Side-chain swaps in a nanobody against a putative N-6 DNA methylase

The target was a putative N-6 DNA methylase: MSNELIAIITEGNTERAIIDVLLAHDALKFNRQDMLQEEIIRCRNGKRFASQFLDKSFDRKIRVYRILDSRAENFNVPKAYERKISEVINLTTRPEIEILFILYHHDYQRYTNGNFAKPSIYVKDNYNDLNKVKSYQDNFDFWDQNFDMLISILKQYKSYHPNDETIADLLKD

The starting binder was a 115-residue nanobody: QLQLVESGGGLVQAGGSMRLSCAASRNDNIIPVGWHRQAPGKQRELVAKIIGRHTYYADSVKGRFTISRDNTKNTVYLQMNSLKVEDTAVYYCAAVESDTYYQYWGQGTQVTVSS

Folding the sequences together gives this model.
């Protein structure tokens, strides 16, 4: 970890908030000093990532973690920048990050065995206690208050998806 | 368009104290706020960060620096105590806009610690 810079790439408020909560609790294998820009990055495109963040000198290679849902998207870094990157790793939470709220409610088996709407809709329609959790701040406050559950839920998700790389793989031992 | 304005820098003797302020032009999109510094010939480094009720400090400043926030004034403070010559740098505040994830930077304020 100290031998590499870490880039964390997310798309949505829930993903960003979860990673920020984990960082705030010192729960990850790295801290903000290890991170490119010391912040979570929003970028879906490898070319844009390279032009925005890789067009300078670094004393270490960059390890990239992309926080993704079930979508398989290419992250094509231009050849001119490939030497600056050690690895691009996709950390998935399928089919949406909101599956973690279903785990929070102990409802995962019912959800996955049924024929229900996607997790974001299911959570909104079925969990009155979570219908206010929408913004980045709402997500941060929720998972910050429920940090021990967050850790347990991430590990539980990994146990159901043992062949996937997931956010749980970033957790301290 | 978010604007960040730092103030409070200047010249101070080693062992002294100084408080930096970072005022934001709006408050609706500033959740993570941090102080960074850049000494001559060095890379910019994160010094302190505040998100919600949590704070982060670089090891080089732990116990000497304190970050705090006044949400009623859209202002984040960095209290710097027991200053060392090594703390000499331009100090920048930075904030992340939640809608775009764009990181905004202030213009910087010089802190000079003399022996």
């Amino acid at each position: 970890m100290s031998n590499e810079l870490i880039a964390i790439i997310t798309e949505g408020n829930t993903e960003r908030a979860i990673i920020d909560v984990l960082l705030a609790h010192d729960a990850l294998k790295f801290n903000r000093q290890d991170m490119l820009q010391e912040e979570i990055i929003r970028c879906r495109n490898g070319k844009r990532f390279a032009s925005q963040f890789l067009d300078k000198s670094f004393d270490r290679k960059i390890r990239v973690y992309r926080i993704l849902d079930s979508r398989a998207e290419n992250f094509n870094v231009p050849k001119a920048y490939e030497r600056k990157i050690s690895e691009v790793i996709n950390l998935t939470t399928r089919p949406e990050i909101e599956i973690l709220f279903i785990l929070y409610h102990h409802d995962y088996q019912r959800y996955t065995n049924g024929n229900f709407a996607k997790p974001s809709i299911y959570v909104k329609d079925n969990y009155n206690d979570l219908n206010k959790v929408k913004s980045y701040q709402d997500n941060f406050d929720f998972w910050d208050q429920n940090f021990d559950m967050l850790i347990s839920i991430l590990k539980q998700y990994k146990s159901y998806h043992p062949n996937d790389e997931t956010i749980a793989d970033l957790l301290k031992d | 368009q978010l604007q960040l304005v730092e103030s409070g820098g200047g010249l101070v003797q080693a062992g002294g104290s100084m408080r930096l302020s970072c005022a934001a032009s709006r408050n609706d999109n500033i959740i993570p706020v941090g102080w960074h510094r850049q000494a001559p010939g060095k890379q910019r480094e994160l010094v302190a960060k505040i998100i919600g009720r949590h704070t982060y400090y670089a090891d080089s400043v732990k116990g000497r620096f304190t970050i705090s926030r006044d949400n009623t004034k859209n202002t984040v403070y960095l209290q710097m105590n027991s200053l060392k010559v090594e703390d000499t740098a331009v100090y920048y505040c930075a904030a992340v806009e939640s809608d775009t994830y764009y990181q905004y930077w202030g213009q910087g304020t010089q802190v000079t610690v003399s022996s």

Numbering runs sequentially along each chain, without an antibody scheme. All the structures and binding effects here were computed, and none was measured.

The site combined several helices with neighbouring loops. In the starting model, the binder's CDR2 lay against target Asp20, Ala24, His25, Phe140 and Asp144, and also reached Arg32, Gln33 and Glu39. CDR1 rested on target Gln137, the framework met target Glu38, and CDR3 leaned on target Arg16. Each round altered the best design so far, which I call the template.

The first round tried Q103D, predicted to be a probable wash on the target. Binder Gln103, in CDR3, had only grazed target Gln37 and Glu39, whereas the aspartate formed a salt bridge with target Arg16. The pairing may have done little more than repay the cost of desolvating the charges. The template stayed as it was.

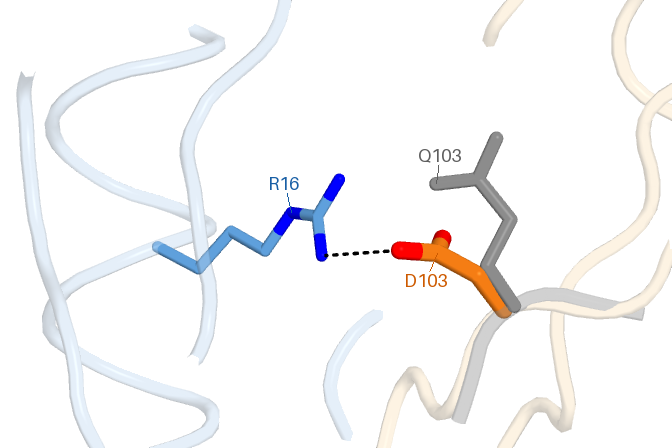
Q103D beside target Arg16, with the old side chain in gray, the new one in orange and target residues in blue. Each close-up shows one of several predicted models, with close polar atoms joined by dashes; a bond that most other predictions lack is treated as absent in the text.

In the P32V variant, the binder's predicted hold on the target was far weaker. Pro32, in CDR1, had made only glancing contact with target Tyr136, yet the valine variant could not be placed reliably. That contact hardly explains the loss, though the proline may have set the loop's shape.

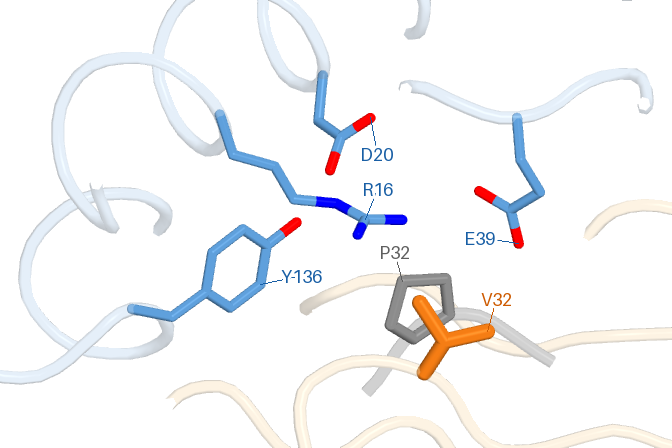
P32V with target Arg16, Asp20, Glu39 and Tyr136.

With H54L in place, the binder was modelled to bind far more loosely. His54, in CDR2, had nestled among target Ala24, His25 and Phe140 while hydrogen bonding to Asp144. Leucine gave no dependable binding mode, suggesting that hydrophobic bulk could not replace a flat ring with a polar edge.

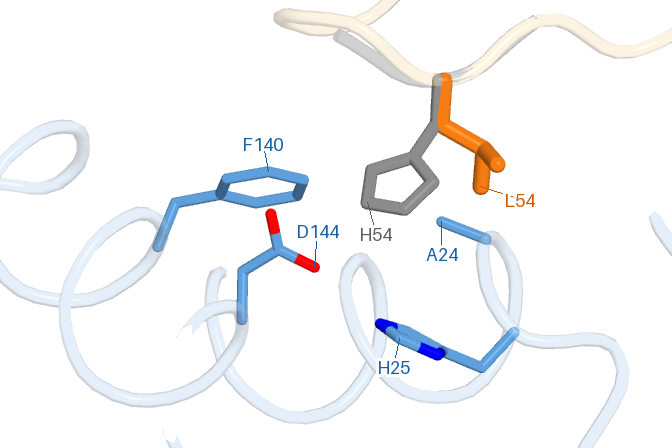
H54L among target Ala24, His25, Phe140 and Asp144.

Checked in silico, G52N looked like a large downgrade. Gly52, in CDR2, had no lasting contact with the target, so lost contacts cannot explain why the asparagine variant failed to dock convincingly. The loop may have needed glycine's small size or backbone freedom.

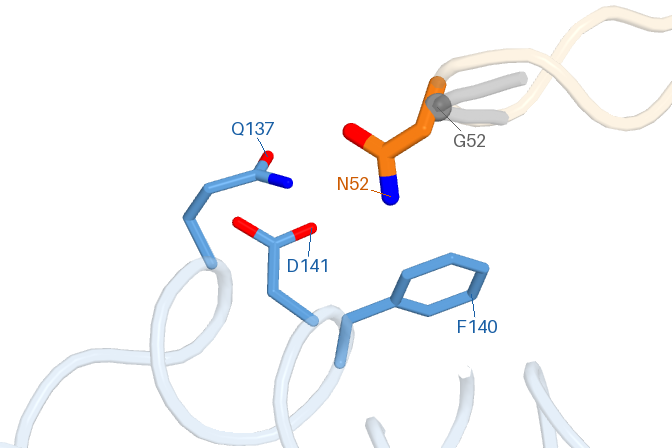
G52N near target Gln137, Phe140 and Asp141.

E97D/T100E/Q103D, all in CDR3, likely made a better binder than the template, by prediction. Binder Asp103 again paired with target Arg16. Asp97 brushed target Asn13 and Tyr136, where the glutamate had held nothing, and position 100 traded a faint contact with target Arg42 for one with Asn13. Nearby, binder Val96 settled against target Tyr136, binder Ser98 gained a backbone hydrogen bond to target Asn13, and binder Tyr101 met target Glu11. The loop seemed to have reseated, but no single swap can take the credit. This variant became the template.

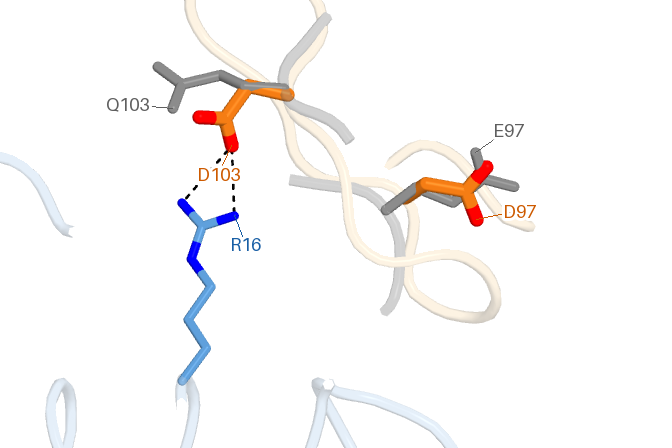
Q103D and E97D with target Arg16.

Y56F was computed to be a probable impairment on the target. In the template, Tyr56 of CDR2 lay against target Arg32. Phenylalanine kept no stable contact, and new packing between binder Tyr102 and target Arg42 evidently did not compensate. The hydroxyl may have helped seat the ring on this polar surface, and tyrosine was retained.

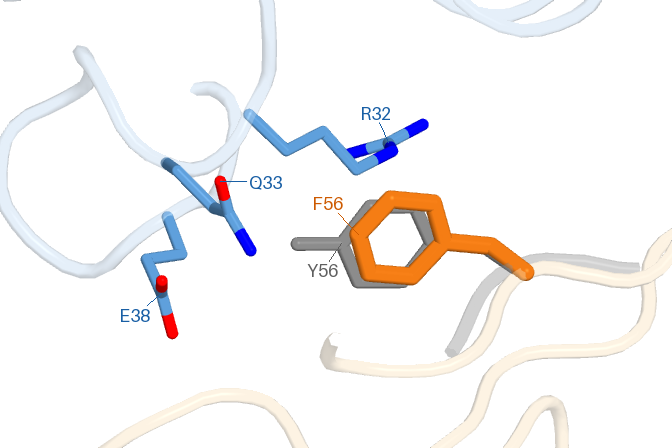
Y56F beside target Arg32, Gln33 and Glu38.

In the R53D variant, the modelled grip on the target was much weaker. Arg53, in CDR2, had formed a salt bridge with target Asp144. The swap replaced that attraction with a presumably repulsive pair of acids, and no credible complex emerged.

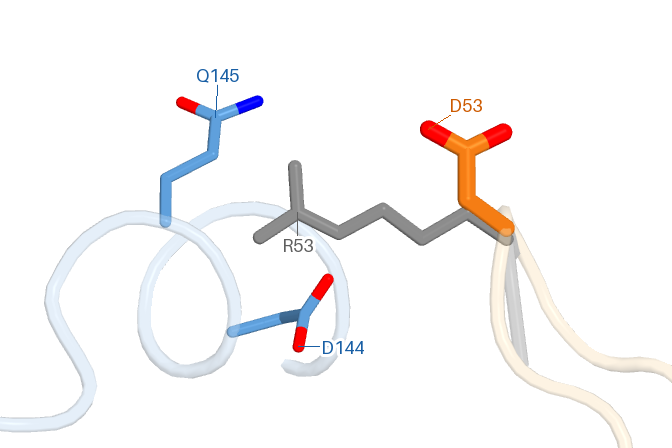
R53D beside target Asp144 and Gln145.

Once I31W/K49P/Y102F was introduced, the binder was predicted to bind far more loosely. Ile31 in CDR1 had skimmed target Gln137, and Tyr102 in CDR3 had skimmed target Arg42. Lys49 in CDR2 had paired with target Glu39, despite lying near the like charges of target Arg16 and Arg32. The variant had no settled placement. Tryptophan's bulk, the lost salt bridge or proline's backbone constraint could each have mattered, but the swaps were not separated.

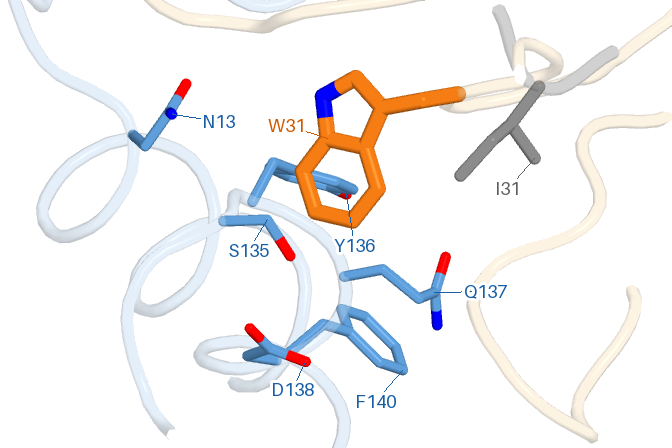
I31W near target Asn13, Tyr136, Gln137 and Phe140.

R53L gave what was likely a far poorer binder than the template in the calculation. Leucine also removed the salt bridge from binder Arg53 to target Asp144 and left the docking uncertain. Since a neutral residue failed as the acid had, the positive partner itself seemed to matter.

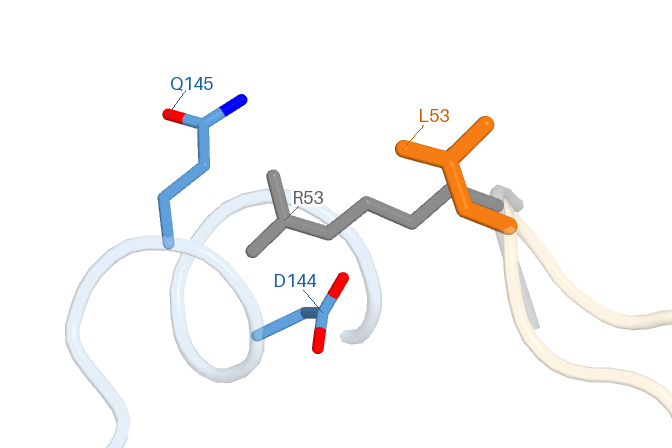
R53L beside target Asp144 and Gln145.

Modelled next, Y101T looked like a severe downgrade. Tyr101, in CDR3, had spread across target Thr10, Glu11, Gly12 and Arg42, with a backbone hydrogen bond to that arginine. Threonine yielded no trustworthy arrangement, probably because it was too short to span these loops as the ring had.

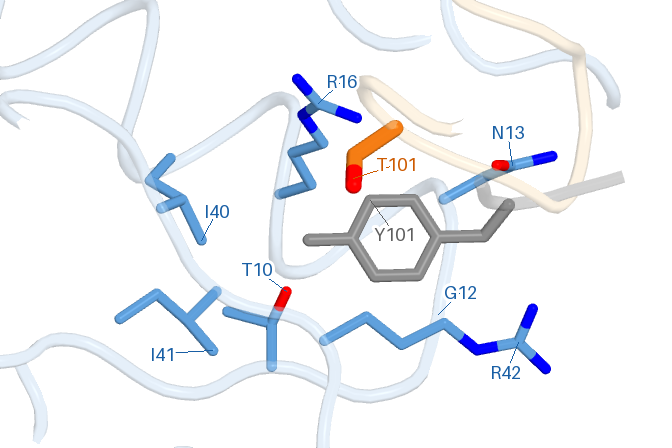
Y101T among target Thr10, Gly12, Arg16 and Arg42.

I51L was predicted to be a probable improvement on the target. Ile51, in CDR2, had touched target Tyr136 and Phe140. Leucine kept Phe140 and lay against target Asp20 instead of Tyr136, while framework Leu46 picked up target Arg32. Moving the branch one carbon outward may have fitted this gap between helices better. The swap joined the template.

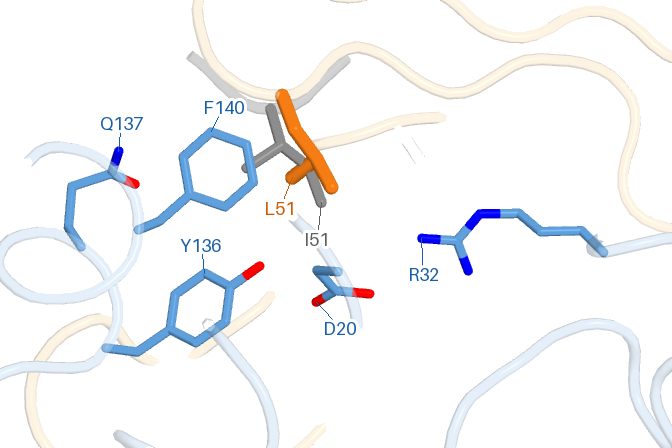
I51L among target Asp20, Arg32, Tyr136 and Phe140.

In the A58G variant, the computed hold on the target was essentially unchanged. Ala58, in CDR2, had scarcely reached target Gln33, and glycine made no regular contact. Binder Lys49 came near target Arg16, and binder Tyr101 lost a hydrogen bond to target Thr10, at little apparent cost. The methyl seemed peripheral, and the template kept it.

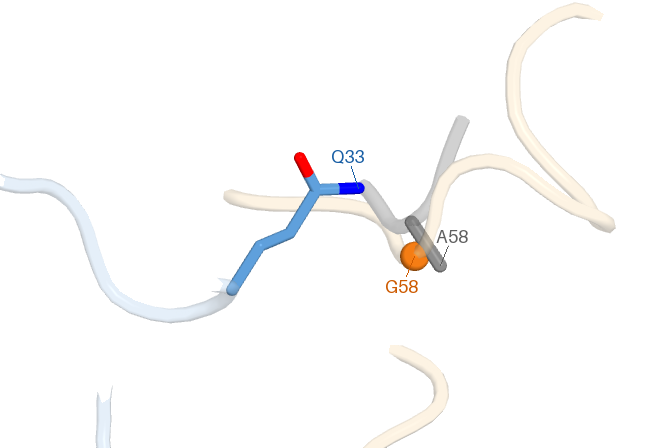
A58G beside target Gln33.

With V96M/S98D/Y102F in CDR3, the binder was expected to bind much more loosely. Binder Val96 had rested on target Tyr136, Ser98 had shared a main-chain hydrogen bond with that same tyrosine, and binder Tyr102 had just reached target Arg42. The variant found no convincing position, and this round alone could not assign the blame.

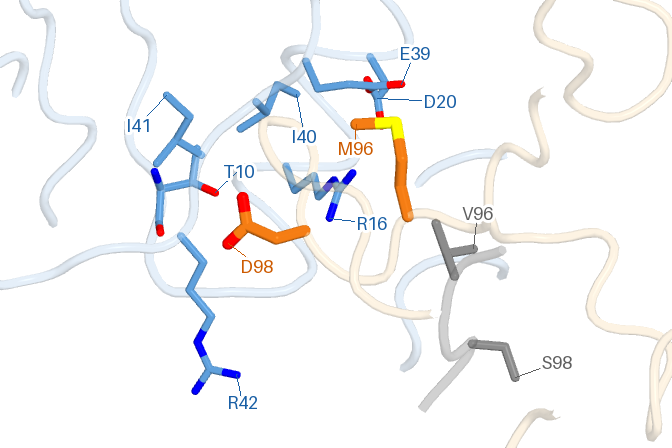
S98D and V96M with target Thr10, Arg16, Asp20, Glu39 and Arg42.

Checked alone in silico, S98D looked like a large upgrade. Binder Asp98 kept serine's main-chain bond to target Tyr136 and added hydrogen bonds to target Ser135 and the backbone of Tyr136 and Gln137, plus a backbone bond to target Asn13. Tyr136 and Gln137 begin a helix, so the carboxylate plausibly capped its exposed amides. Binder Val96, Asp97 and Asp99 also gained contacts with target Arg16, Asn13 and Lys132, respectively. The swap entered the template, and suspicion for the preceding failure shifted to V96M, Y102F or the combination.

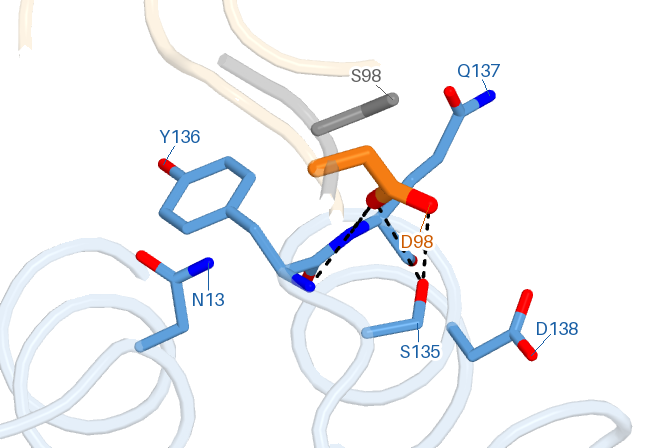
S98D beside target Asn13, Ser135, Tyr136 and Gln137.

L51K likely made a far poorer binder than the template, according to the prediction. Binder Leu51 had sat between target Asp20 and Phe140, and lysine there gave no reliable complex. Even with an acid nearby, burying a charge probably cost too much in a spot that had accepted isoleucine and leucine.

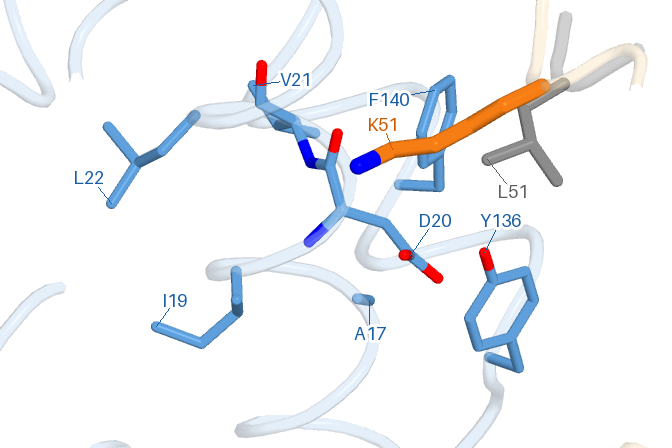
L51K among target Asp20, Val21, Tyr136 and Phe140.

D98H was computed to be a probable impairment on the target, and a large one. At binder position 98, histidine merely leaned on target Gln137, giving up the aspartate's hydrogen bonds. Binder Gln43, Val96 and Asp97 lost contacts with target Lys56, Arg16 and Asn13, respectively, although binder Tyr101 gained a hydrogen bond to Arg16. A bulky, mostly neutral ring presumably could not cap the helix, and the template kept Asp98.

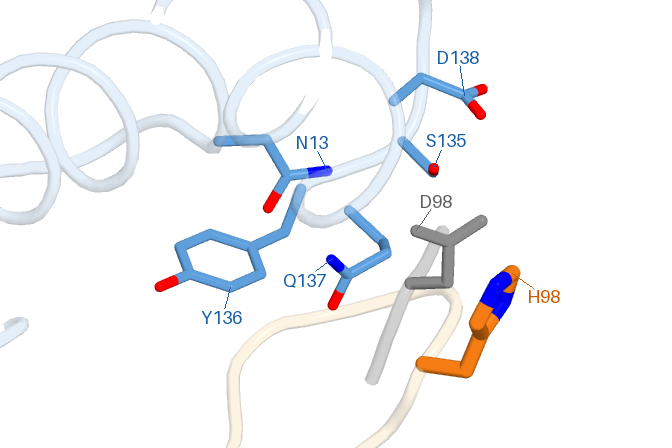
D98H beside target Asn13, Ser135, Tyr136 and Gln137.

The best design overall carried I51L/E97D/S98D/T100E/Q103D and was predicted to bind far better than the start, with a confidently modelled interface: QLQLVESGGGLVQAGGSMRLSCAASRNDNIIPVGWHRQAPGKQRELVAKILGRHTYYADSVKGRFTISRDNTKNTVYLQMNSLKVEDTAVYYCAAVDDDEYYDYWGQGTQVTVSS

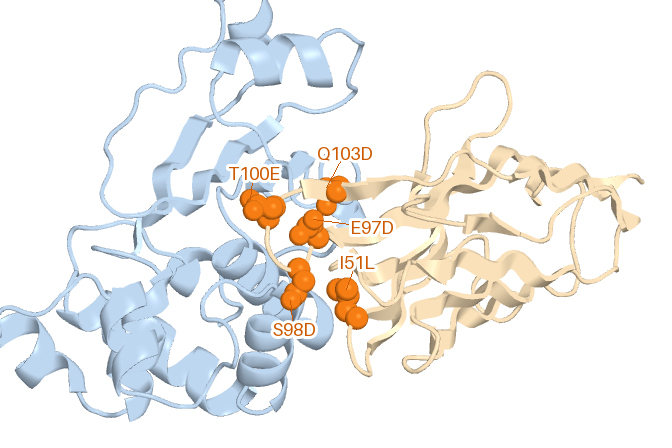
The final complex, with the target in pale blue, the binder in pale orange and the side chains that differ from the start as orange spheres.

For this target, the predictions favor a binder anchored through both CDR2 and CDR3. In CDR2, that means leucine at 51 against target Phe140, arginine at 53 and histidine at 54 to engage target Asp144, and tyrosine at 56 against target Arg32. In CDR3, it means aspartate at 98 where the target helix begins at Tyr136, and a broad tyrosine ring at 101 across the target loops bearing Thr10 and Arg42. Binder Asp97, Glu100 and Asp103 are favored as a set. The predictions argue against disturbing binder Pro32 or Gly52, putting lysine at 51, removing the positive charge at 53, replacing His54 with a plain hydrophobe, putting histidine at 98 or shrinking Tyr101.